# Antibody variants against the Rhodobacterales nickel uptake substrate-specific transmembrane region

Target: MTRAGFLSGLALAIAVAASPAAAHRLNVFAFVEDGQVVVEAKFSTGRLPVAGEVRVYDAAGEQIQTLDLGETGTMMFPLDPSYATGLTIEVEASEGHEDYWILSPDDIAKGAAE

Starting Fv, with heavy (HC) and light (LC) chains each numbered sequentially: VH: QVQLVQSGAEVKKPGSSVKVSCKASGGTFGRGLVSWVRQAPGQGLEWMGWIDPNKGQTNYAQKFQGRVIITADESSNTAYMELNSLKSEDTAVYYCAKEDLSEGDYSPVPSQYGLDIWGQGTMVTVSS VL: DIVLTQTPLSLPVSLGDQASISCRSSQSLLSSGGNNYLHWYLQKPGQSPKLLIYKASNRASGVPDRFSGSGSGTDFTLKISRVEAEDLGVYFCSQDYLVFIYTFGAGTKLELK

Here is the predicted structure of the unmutated complex.
Amino acid sequence: MTRAGFLSGLALAIAVAASPAAAHRLNVFAFVEDGQVVVEAKFSTGRLPVAGEVRVYDAAGEQIQTLDLGETGTMMFPLDPSYATGLTIEVEASEGHEDYWILSPDDIAKGAAE
Amino acid sequence: QVQLVQSGAEVKKPGSSVKVSCKASGGTFGRGLVSWVRQAPGQGLEWMGWIDPNKGQTNYAQKFQGRVIITADESSNTAYMELNSLKSEDTAVYYCAKEDLSEGDYSPVPSQYGLDIWGQGTMVTVSS
Amino acid sequence: DIVLTQTPLSLPVSLGDQASISCRSSQSLLSSGGNNYLHWYLQKPGQSPKLLIYKASNRASGVPDRFSGSGSGTDFTLKISRVEAEDLGVYFCSQDYLVFIYTFGAGTKLELK
Repeated sequence: MTRAGFLSGLALAIAVAASPAAAHRLNVFAFVEDGQVVVEAKFSTGRLPVAGEVRVYDAAGEQIQTLDLGETGTMMFPLDPSYATGLTIEVEASEGHEDYWILSPDDIAKGAAE
Repeated sequence: QVQLVQSGAEVKKPGSSVKVSCKASGGTFGRGLVSWVRQAPGQGLEWMGWIDPNKGQTNYAQKFQGRVIITADESSNTAYMELNSLKSEDTAVYYCAKEDLSEGDYSPVPSQYGLDIWGQGTMVTVSS
Repeated sequence: DIVLTQTPLSLPVSLGDQASISCRSSQSLLSSGGNNYLHWYLQKPGQSPKLLIYKASNRASGVPDRFSGSGSGTDFTLKISRVEAEDLGVYFCSQDYLVFIYTFGAGTKLELK
């Protein structure tokens, strides 16, 4: 299932071990692969959210989908040509905490071309 | 209201690099993207890229891909734009700008309300 | 790239005149949600741009009601009902329909005859 090597950047490469006072942040990452938008969510402690909501916004900031995160911290949904202008992926875990990831037109075009 | 305060004017030689700073004053950047826009003398505005200063995620205009590096230091509320391999046509005023998202507005970024908070601009002159 | 073409490039006026500035986009800026992602800015000499109108027709905070925007899709207009001295400067339209790629019109200089 692992993410393909579409991203050489390791913006999240430094998963600093959270102190007890700040230990519980949600980190969201998204990419496009094989015609799918792949969404990954993980707490800063390394634990996976087991329930939550994925909200998809178009480049104009209008919410266009609401999807179930599922139980494994990863989900995907099909790419649509209307997404070519960009997407923002927002995830809210059911136990609280939220984060987002922006997919640029280039990010989408690279994944669609595969 | 947050103000964006930029570093002072610079004179550079062709082939060198420049790094311009943009500090949020009177508050923090808040949610949202910080864009960099330049304006050559007597010419229009040209978008260079944006950064989400809270996440470090960036996006660059195709023209500047490979030459521009936009960063942010959350602890100092400062964003930076570095432009490498300078040429005389890079002579311009460089602005940072963002939309004014009030606290408590959880709308995802980027926004579609335009750029209504601008830094004062930084003149960069590239001459031999 | 989405190209914005402004006309005229220079607009001489007398104070009290009505002024009208056009911006034409190379492709539609109208979203499926019914929003037009076209904005207007005024840049006075030596100053940063100031947002006047967002999403084609909405005045930004503090902008006098003599400024109005209209249009949809590819054709947009900024009107000033009675020009005042503080309105002189260069007007730019801009689009963020592709919010990760901004473009600007070349500008229209509003100046006294």

All structures and binding effects here are computed, not measured, and may be mistaken.

## HC Val109Asn + LC Gly33Asn + LC Phe100Leu

Q: HC Val109 (CDR-H3) touches target Tyr100, the LC Gly33 backbone (CDR-L1) hydrogen-bonds to target Glu62, and LC Phe100 (CDR-L3) meets target Ile102 and Pro105. How does this variant compare with the starting baseline?

A: It ranks worse. HC Asn109 moves to target Gly61, LC Asn33 bonds to Glu62, and LC Leu100 trades Pro105 for Ser104. Reduced hydrophobic contact may be responsible.

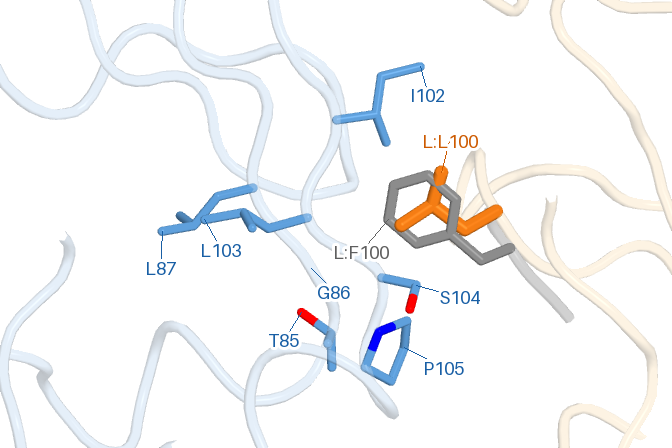
LC Phe100Leu near target Ile102, Ser104 and Pro105, with the old side chain gray, the new orange and the target blue. Only one of the repeated predictions is pictured each time, with dashes for its possible hydrogen bonds; the discussion ignores those that don't recur across predictions.

## HC Asp52Tyr + HC Pro110Ser

Q: HC Asp52 (CDR-H2) hydrogen-bonds to target Tyr100, and HC Pro110 rests on target Ile102. What follows?

A: Predicted affinity increases greatly, making this the baseline. HC Tyr52 lies against target Asp99 and Tyr100, bonding to Asp99, while HC Ser110 has no stable contact. The pose shifts, and HC Arg31 forms a salt bridge with target Glu98. Removing a negative charge beside these acidic residues plausibly helps.

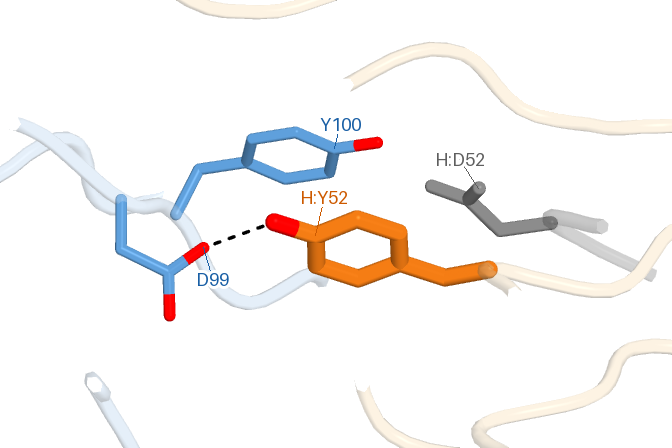
HC Asp52Tyr beside target Asp99 and Tyr100.

## HC Ser110Pro + HC Gln112Gly + LC Phe100Arg

Q: HC Ser110 lacks steady contact, HC Gln112 grazes target Ala60 and Gly61, and LC Phe100 touches target Ile102. Better or worse?

A: The variant ranks better and becomes the baseline. HC Pro110 meets target Tyr100, HC Gly112 holds no contact, and LC Arg100 bonds to the target Ala60 backbone. HC Val109 gains target Glu90 and Tyr100, suggesting a better-seated CDR-H3, though no substitution is isolated.

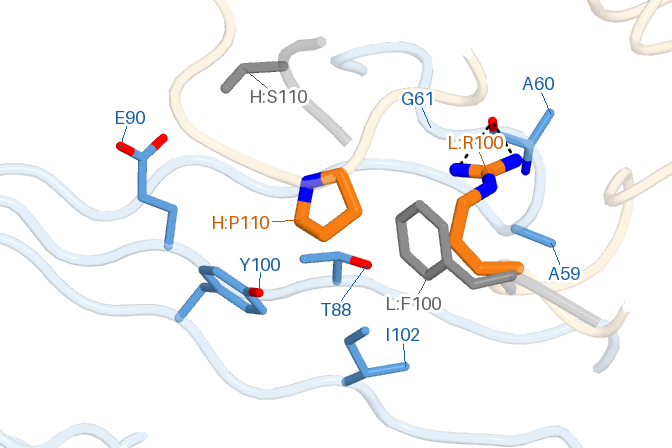
LC Phe100Arg and HC Ser110Pro near target Ala60, Tyr100 and Ile102.

## LC Gly33Tyr + LC Asn35Val

Q: In CDR-L1, LC Gly33 brushes target Glu62 and LC Asn35 hydrogen-bonds to it. What do more hydrophobic residues do?

A: Predicted affinity decreases sharply. LC Tyr33 leans on Glu62, but LC Val35 hardly reaches it and LC Ser31 loses its bond. The carboxylate probably misses its donors.

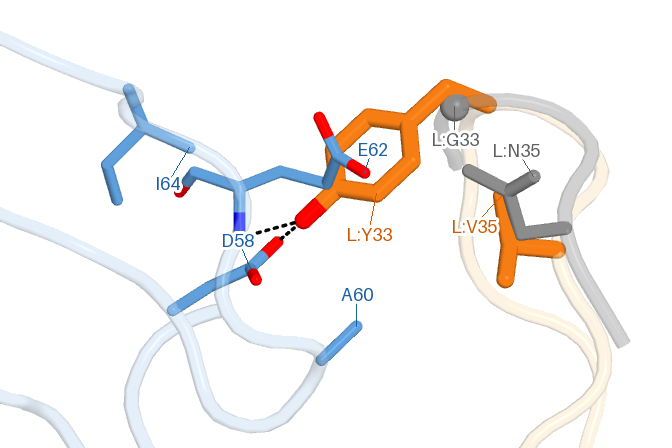
LC Gly33Tyr and LC Asn35Val around target Glu62.

## HC Lys55Ser + LC Ser31Leu

Q: HC Lys55 (CDR-H2) pairs with target Asp99, bonds to the Val28 backbone and lies on Trp101. LC Ser31 bonds to target Glu62. What happens?

A: This is a much poorer predicted binder. HC Ser55 only skims target Trp101, and LC Leu31 sits against target Ala59 and Ala60. Two target acids lose partners, a likely cost.

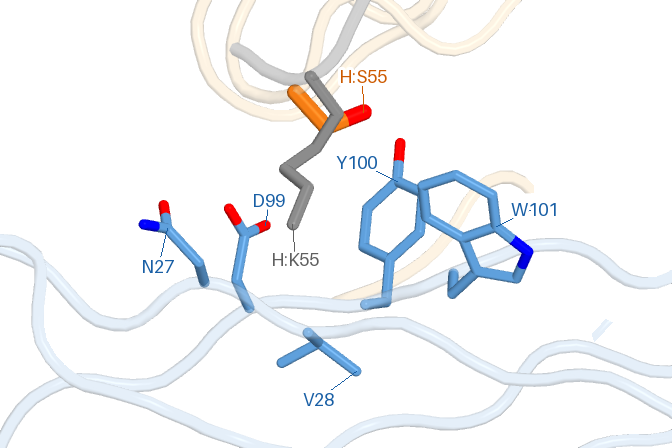
HC Lys55Ser near target Val28, Asp99 and Trp101.

## HC Gly32Leu + HC Asn54Asp

Q: HC Gly32 (CDR-H1) grazes target Tyr100, and HC Asn54 (CDR-H2) grazes target Arg25. How does the variant rank?

A: It ranks far worse. HC Leu32 finds no lasting contact. HC Asp54 bonds to target Tyr100, but HC Arg31 and Tyr52 each lose a hydrogen bond, so added bulk or charge may unsettle both loops.

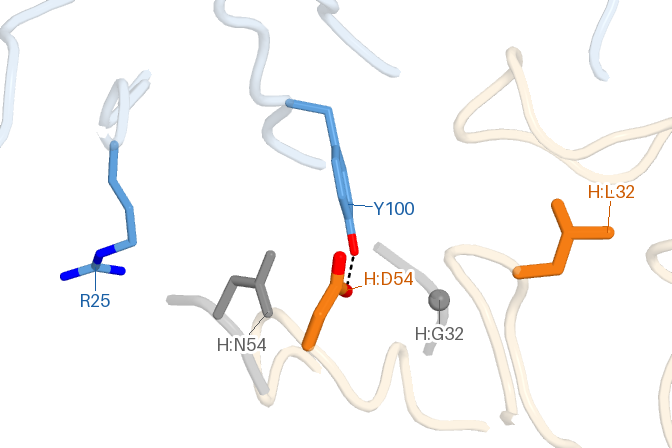
HC Asn54Asp and HC Gly32Leu near target Arg25 and Tyr100.

## HC Pro110Leu + LC Leu98Phe + LC Arg100Ala

Q: HC Pro110 touches target Tyr100, LC Leu98 (CDR-L3) touches target Thr85, and LC Arg100 bonds to the target Ala60 backbone. What is the effect?

A: A large decrease in predicted affinity follows. HC Leu110 reaches target Gly61 and Ile102, LC Phe98 adds target Pro105, and LC Ala100 disengages. HC Val109 loses target Tyr57, Thr88 and Glu90, probably outweighing the gains.

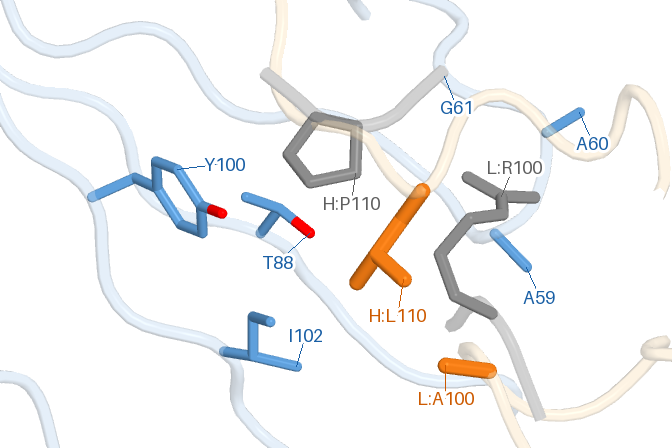
HC Pro110Leu and LC Arg100Ala near target Ala60, Gly61, Tyr100 and Ile102.

## HC Arg31Lys + LC Gly33Asn

Q: HC Arg31 (CDR-H1) pairs with target Glu98 and bonds through its backbone to target Tyr100. LC Gly33 brushes target Glu62. Does the ranking move?

A: The variant ranks much worse. LC Asn33 bonds to Glu62, but HC Lys31 scarcely meets either former partner. Lost heavy-chain bonds or the loss of glycine's flexibility could explain it.

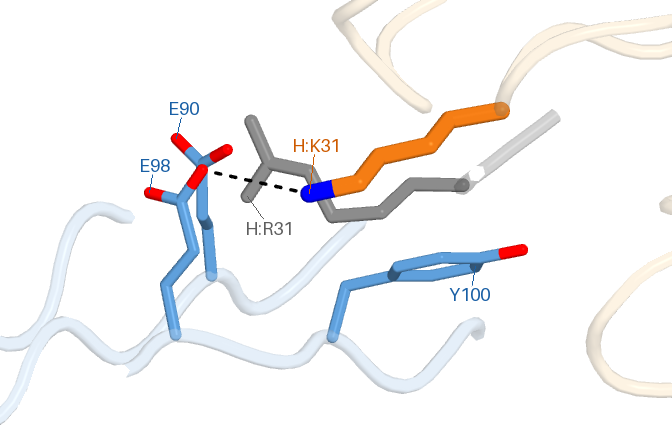
HC Arg31Lys near target Glu98 and Tyr100.

## HC Gly32Leu + LC Tyr37Ile

Q: HC Gly32 skims target Tyr100, while LC Tyr37 (CDR-L1) covers target Ala60 and bonds to Glu62. What results?

A: Predicted affinity decreases steeply. HC Leu32 again lacks a partner. LC Ile37 touches target Ala59 and Ala60 but has no hydroxyl, and LC Ser31 also releases target Glu62, likely weakening this patch.

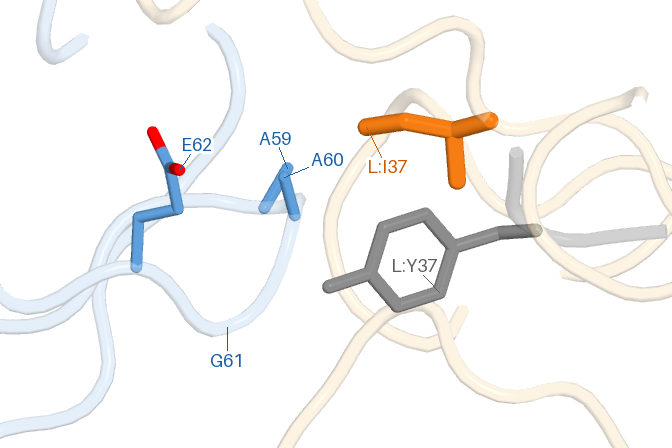
LC Tyr37Ile beside target Ala59, Ala60 and Glu62.

## LC Gly33Pro + LC Asn35Lys + LC Tyr97Ser

Q: LC Gly33 brushes target Glu62 and LC Asn35 bonds to it. LC Tyr97 (CDR-L3) rests on target Ala60, sharing a backbone hydrogen bond. How does this combination fare?

A: It is a far poorer predicted binder. LC Pro33 touches target Glu62 and LC Lys35 forms a salt bridge with it, while LC Ser97 keeps only the backbone bond. Losing the ring or stiffening CDR-L1 may cost more than the charge pair returns.

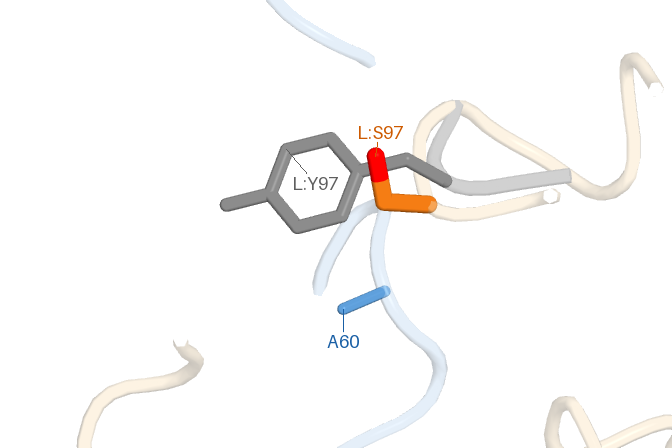
LC Tyr97Ser beside target Ala60.

## HC Tyr52Phe + HC Lys55Gln

Q: HC Tyr52 bonds to target Asp99 and touches Tyr100; HC Lys55 engages target Val28, Asp99 and Trp101. What if hydroxyl and charge go?

A: The variant ranks worse. HC Phe52 keeps the packing without the bond. HC Gln55 retains all three partners, but its salt bridge becomes a hydrogen bond. Target Asp99 seems to prefer a positive neighbour.

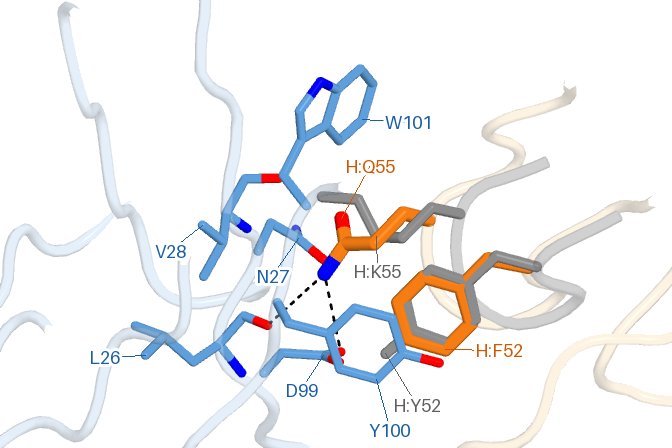
HC Lys55Gln and HC Tyr52Phe near target Val28, Asp99, Tyr100 and Trp101.

## HC Leu33Pro + HC Val109Ser + LC Leu98Pro

Q: HC Leu33 touches target Ile102, HC Val109 sits among target Tyr57, Thr88, Glu90 and Tyr100, and LC Leu98 meets target Thr85. What is predicted?

A: The variant ranks far worse. No reliable pose emerges, so new contacts are unknown. Three hydrophobic side chains are replaced, and the prolines may distort their loops.

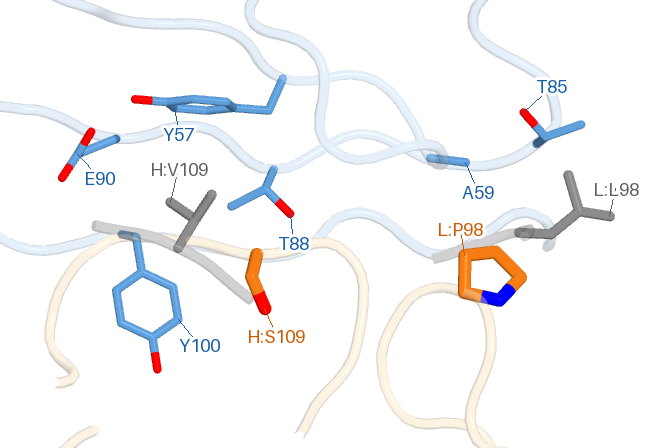
HC Val109Ser and LC Leu98Pro with target Tyr57, Thr85, Thr88 and Tyr100.

## HC Arg31Asn + LC Ser31Thr

Q: HC Arg31 engages target Glu98 and Tyr100, and LC Ser31 bonds to target Glu62. How do these polar replacements compare?

A: Predicted affinity decreases greatly. LC Thr31 preserves the serine's contacts, whereas HC Asn31 keeps only the backbone bond to target Tyr100. The missing positive charge near Glu98 is the likelier cause.

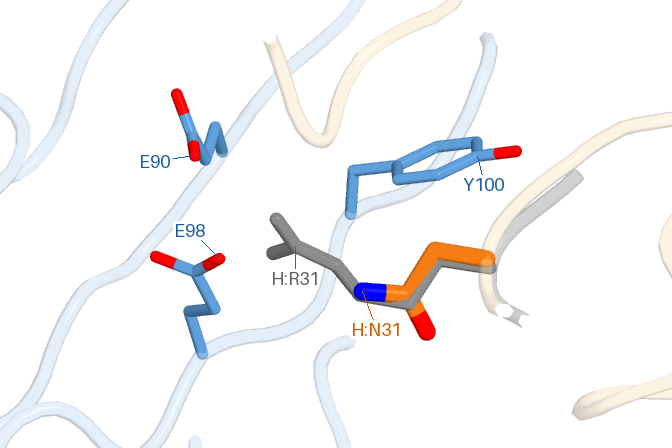
HC Arg31Asn near target Glu98 and Tyr100.

## HC Val109Ile + LC Tyr37Arg

Q: HC Val109 contacts target Tyr57, Thr88, Glu90 and Tyr100; LC Tyr37 contacts target Ala60 and Glu62. What do these substitutions do?

A: They make a much poorer predicted binder. HC Ile109 touches only target Tyr57 and Gly61, and LC Arg37 bonds to the target Ala59 and Ala60 backbone instead of Glu62. Isoleucine may be too large for valine's niche.

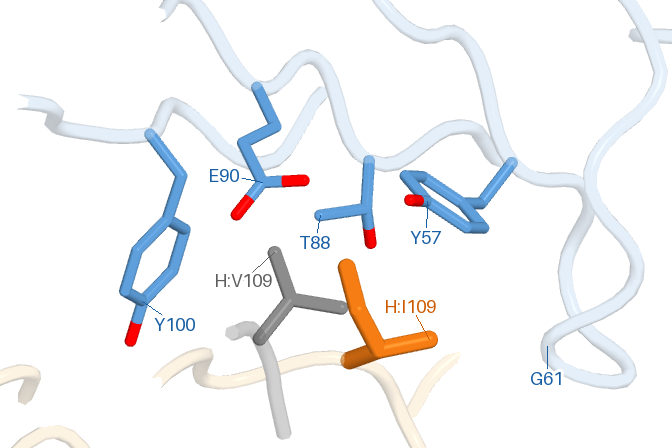
HC Val109Ile among target Tyr57, Gly61, Thr88, Glu90 and Tyr100.

## LC Gly33Asp + LC Leu98Ile

Q: LC Gly33 grazes target Glu62, and LC Leu98 rests on target Thr85. Where does this variant rank?

A: It ranks far worse. LC Asp33 makes little contact, LC Ile98 switches to target Pro105, and the pose shifts, breaking the HC Arg31 salt bridge. Repulsion from target Glu62 may contribute.

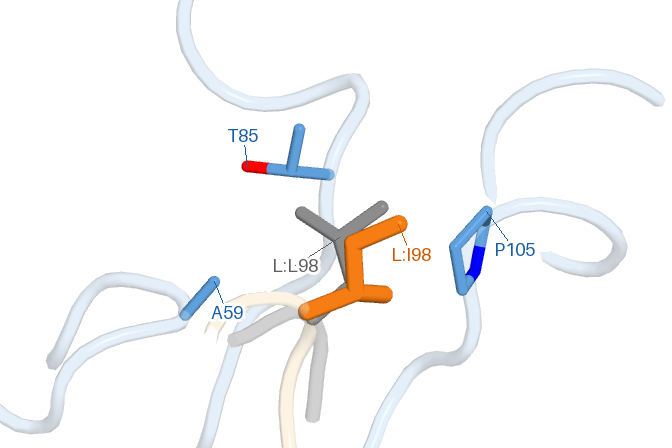
LC Leu98Ile near target Thr85 and Pro105, with the old binder laid onto the new pose.

## HC Tyr52Asp + LC Gly33Asn

Q: HC Tyr52 engages target Asp99 and Tyr100, while LC Gly33 brushes target Glu62. What does the pair change?

A: Predicted affinity decreases markedly. HC Asp52 bonds to target Tyr100 and LC Asn33 to Glu62, but HC Arg31 loses its backbone bond. An acid beside target Asp99 again looks unfavorable, though LC Asn33 may share the blame.

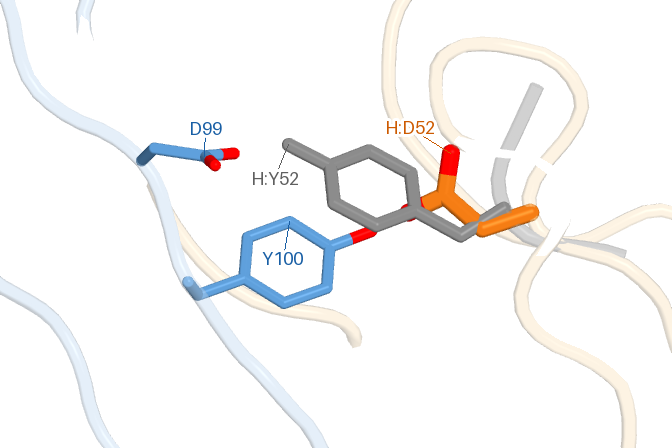
HC Tyr52Asp beside target Asp99 and Tyr100.

## HC Arg31Lys + HC Tyr52Val

Q: HC Arg31 pairs with target Glu98, HC Tyr52 bonds to target Asp99, and both contact target Tyr100. What is the outcome?

A: The variant ranks about the same, so the baseline stays. HC Lys31 bonds to the target Glu98 backbone and to Tyr100, and HC Val52 touches Tyr100. Neither the Glu98 salt bridge nor the tyrosine appears essential, which casts suspicion on LC Gly33Asn in the earlier lysine variant.

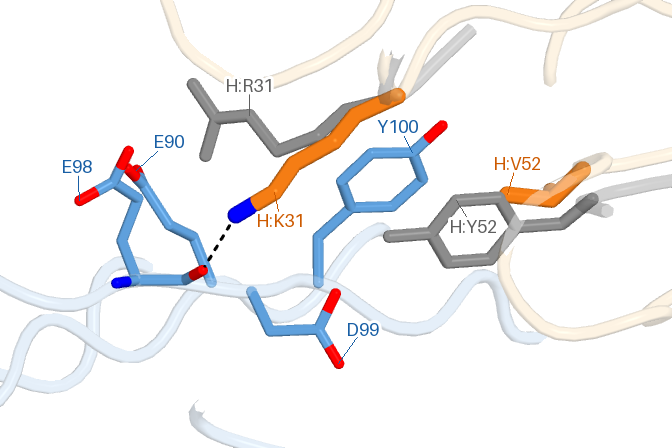
HC Arg31Lys and HC Tyr52Val near target Glu98, Asp99 and Tyr100.

## What this target wants

The best design carries HC Asp52Tyr + HC Gln112Gly + LC Phe100Arg, with HC Pro110 restored. It ranks far better than the start and has a confidently predicted interface.

Final sequence: VH: QVQLVQSGAEVKKPGSSVKVSCKASGGTFGRGLVSWVRQAPGQGLEWMGWIYPNKGQTNYAQKFQGRVIITADESSNTAYMELNSLKSEDTAVYYCAKEDLSEGDYSPVPSGYGLDIWGQGTMVTVSS VL: DIVLTQTPLSLPVSLGDQASISCRSSQSLLSSGGNNYLHWYLQKPGQSPKLLIYKASNRASGVPDRFSGSGSGTDFTLKISRVEAEDLGVYFCSQDYLVRIYTFGAGTKLELK

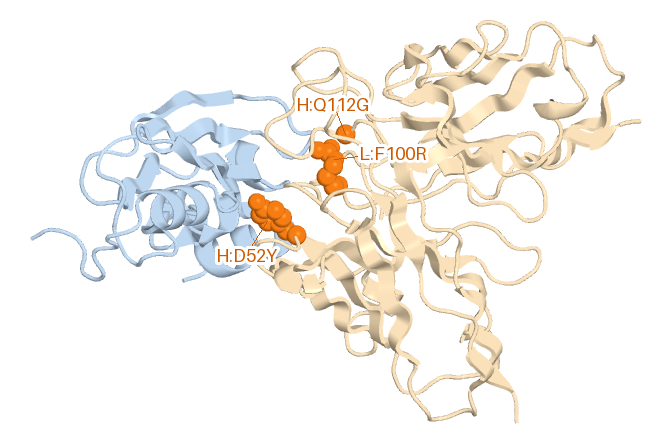
The final complex, with the target pale blue, the binder pale orange and side chains differing from the start as orange spheres.

Because substitutions come in groups, individual preferences are inferences. Facing target Glu98 through Ile102, the predictions favor positive residues at HC 31 and 55 and an uncharged residue that packs at HC 52. HC Leu33, Trp50 and Gln57 cover target Ile102, while compact HC Val109 and Pro110 sit against target Tyr100.

Around target Glu62, they favor hydrogen-bond donors at LC 31, 35 and 37. LC Tyr97, Val99 and Arg100 hold the target Ala59–Ala60 backbone, and LC Leu98 rests on target Thr85.

The predictions argue against acids near target Asp99 or Glu62, stripping those residues of polar partners, and replacing HC Val109, HC Gly32 or LC Gly33. Every variant that alters one of those three binder residues ranks worse, even when it adds contacts.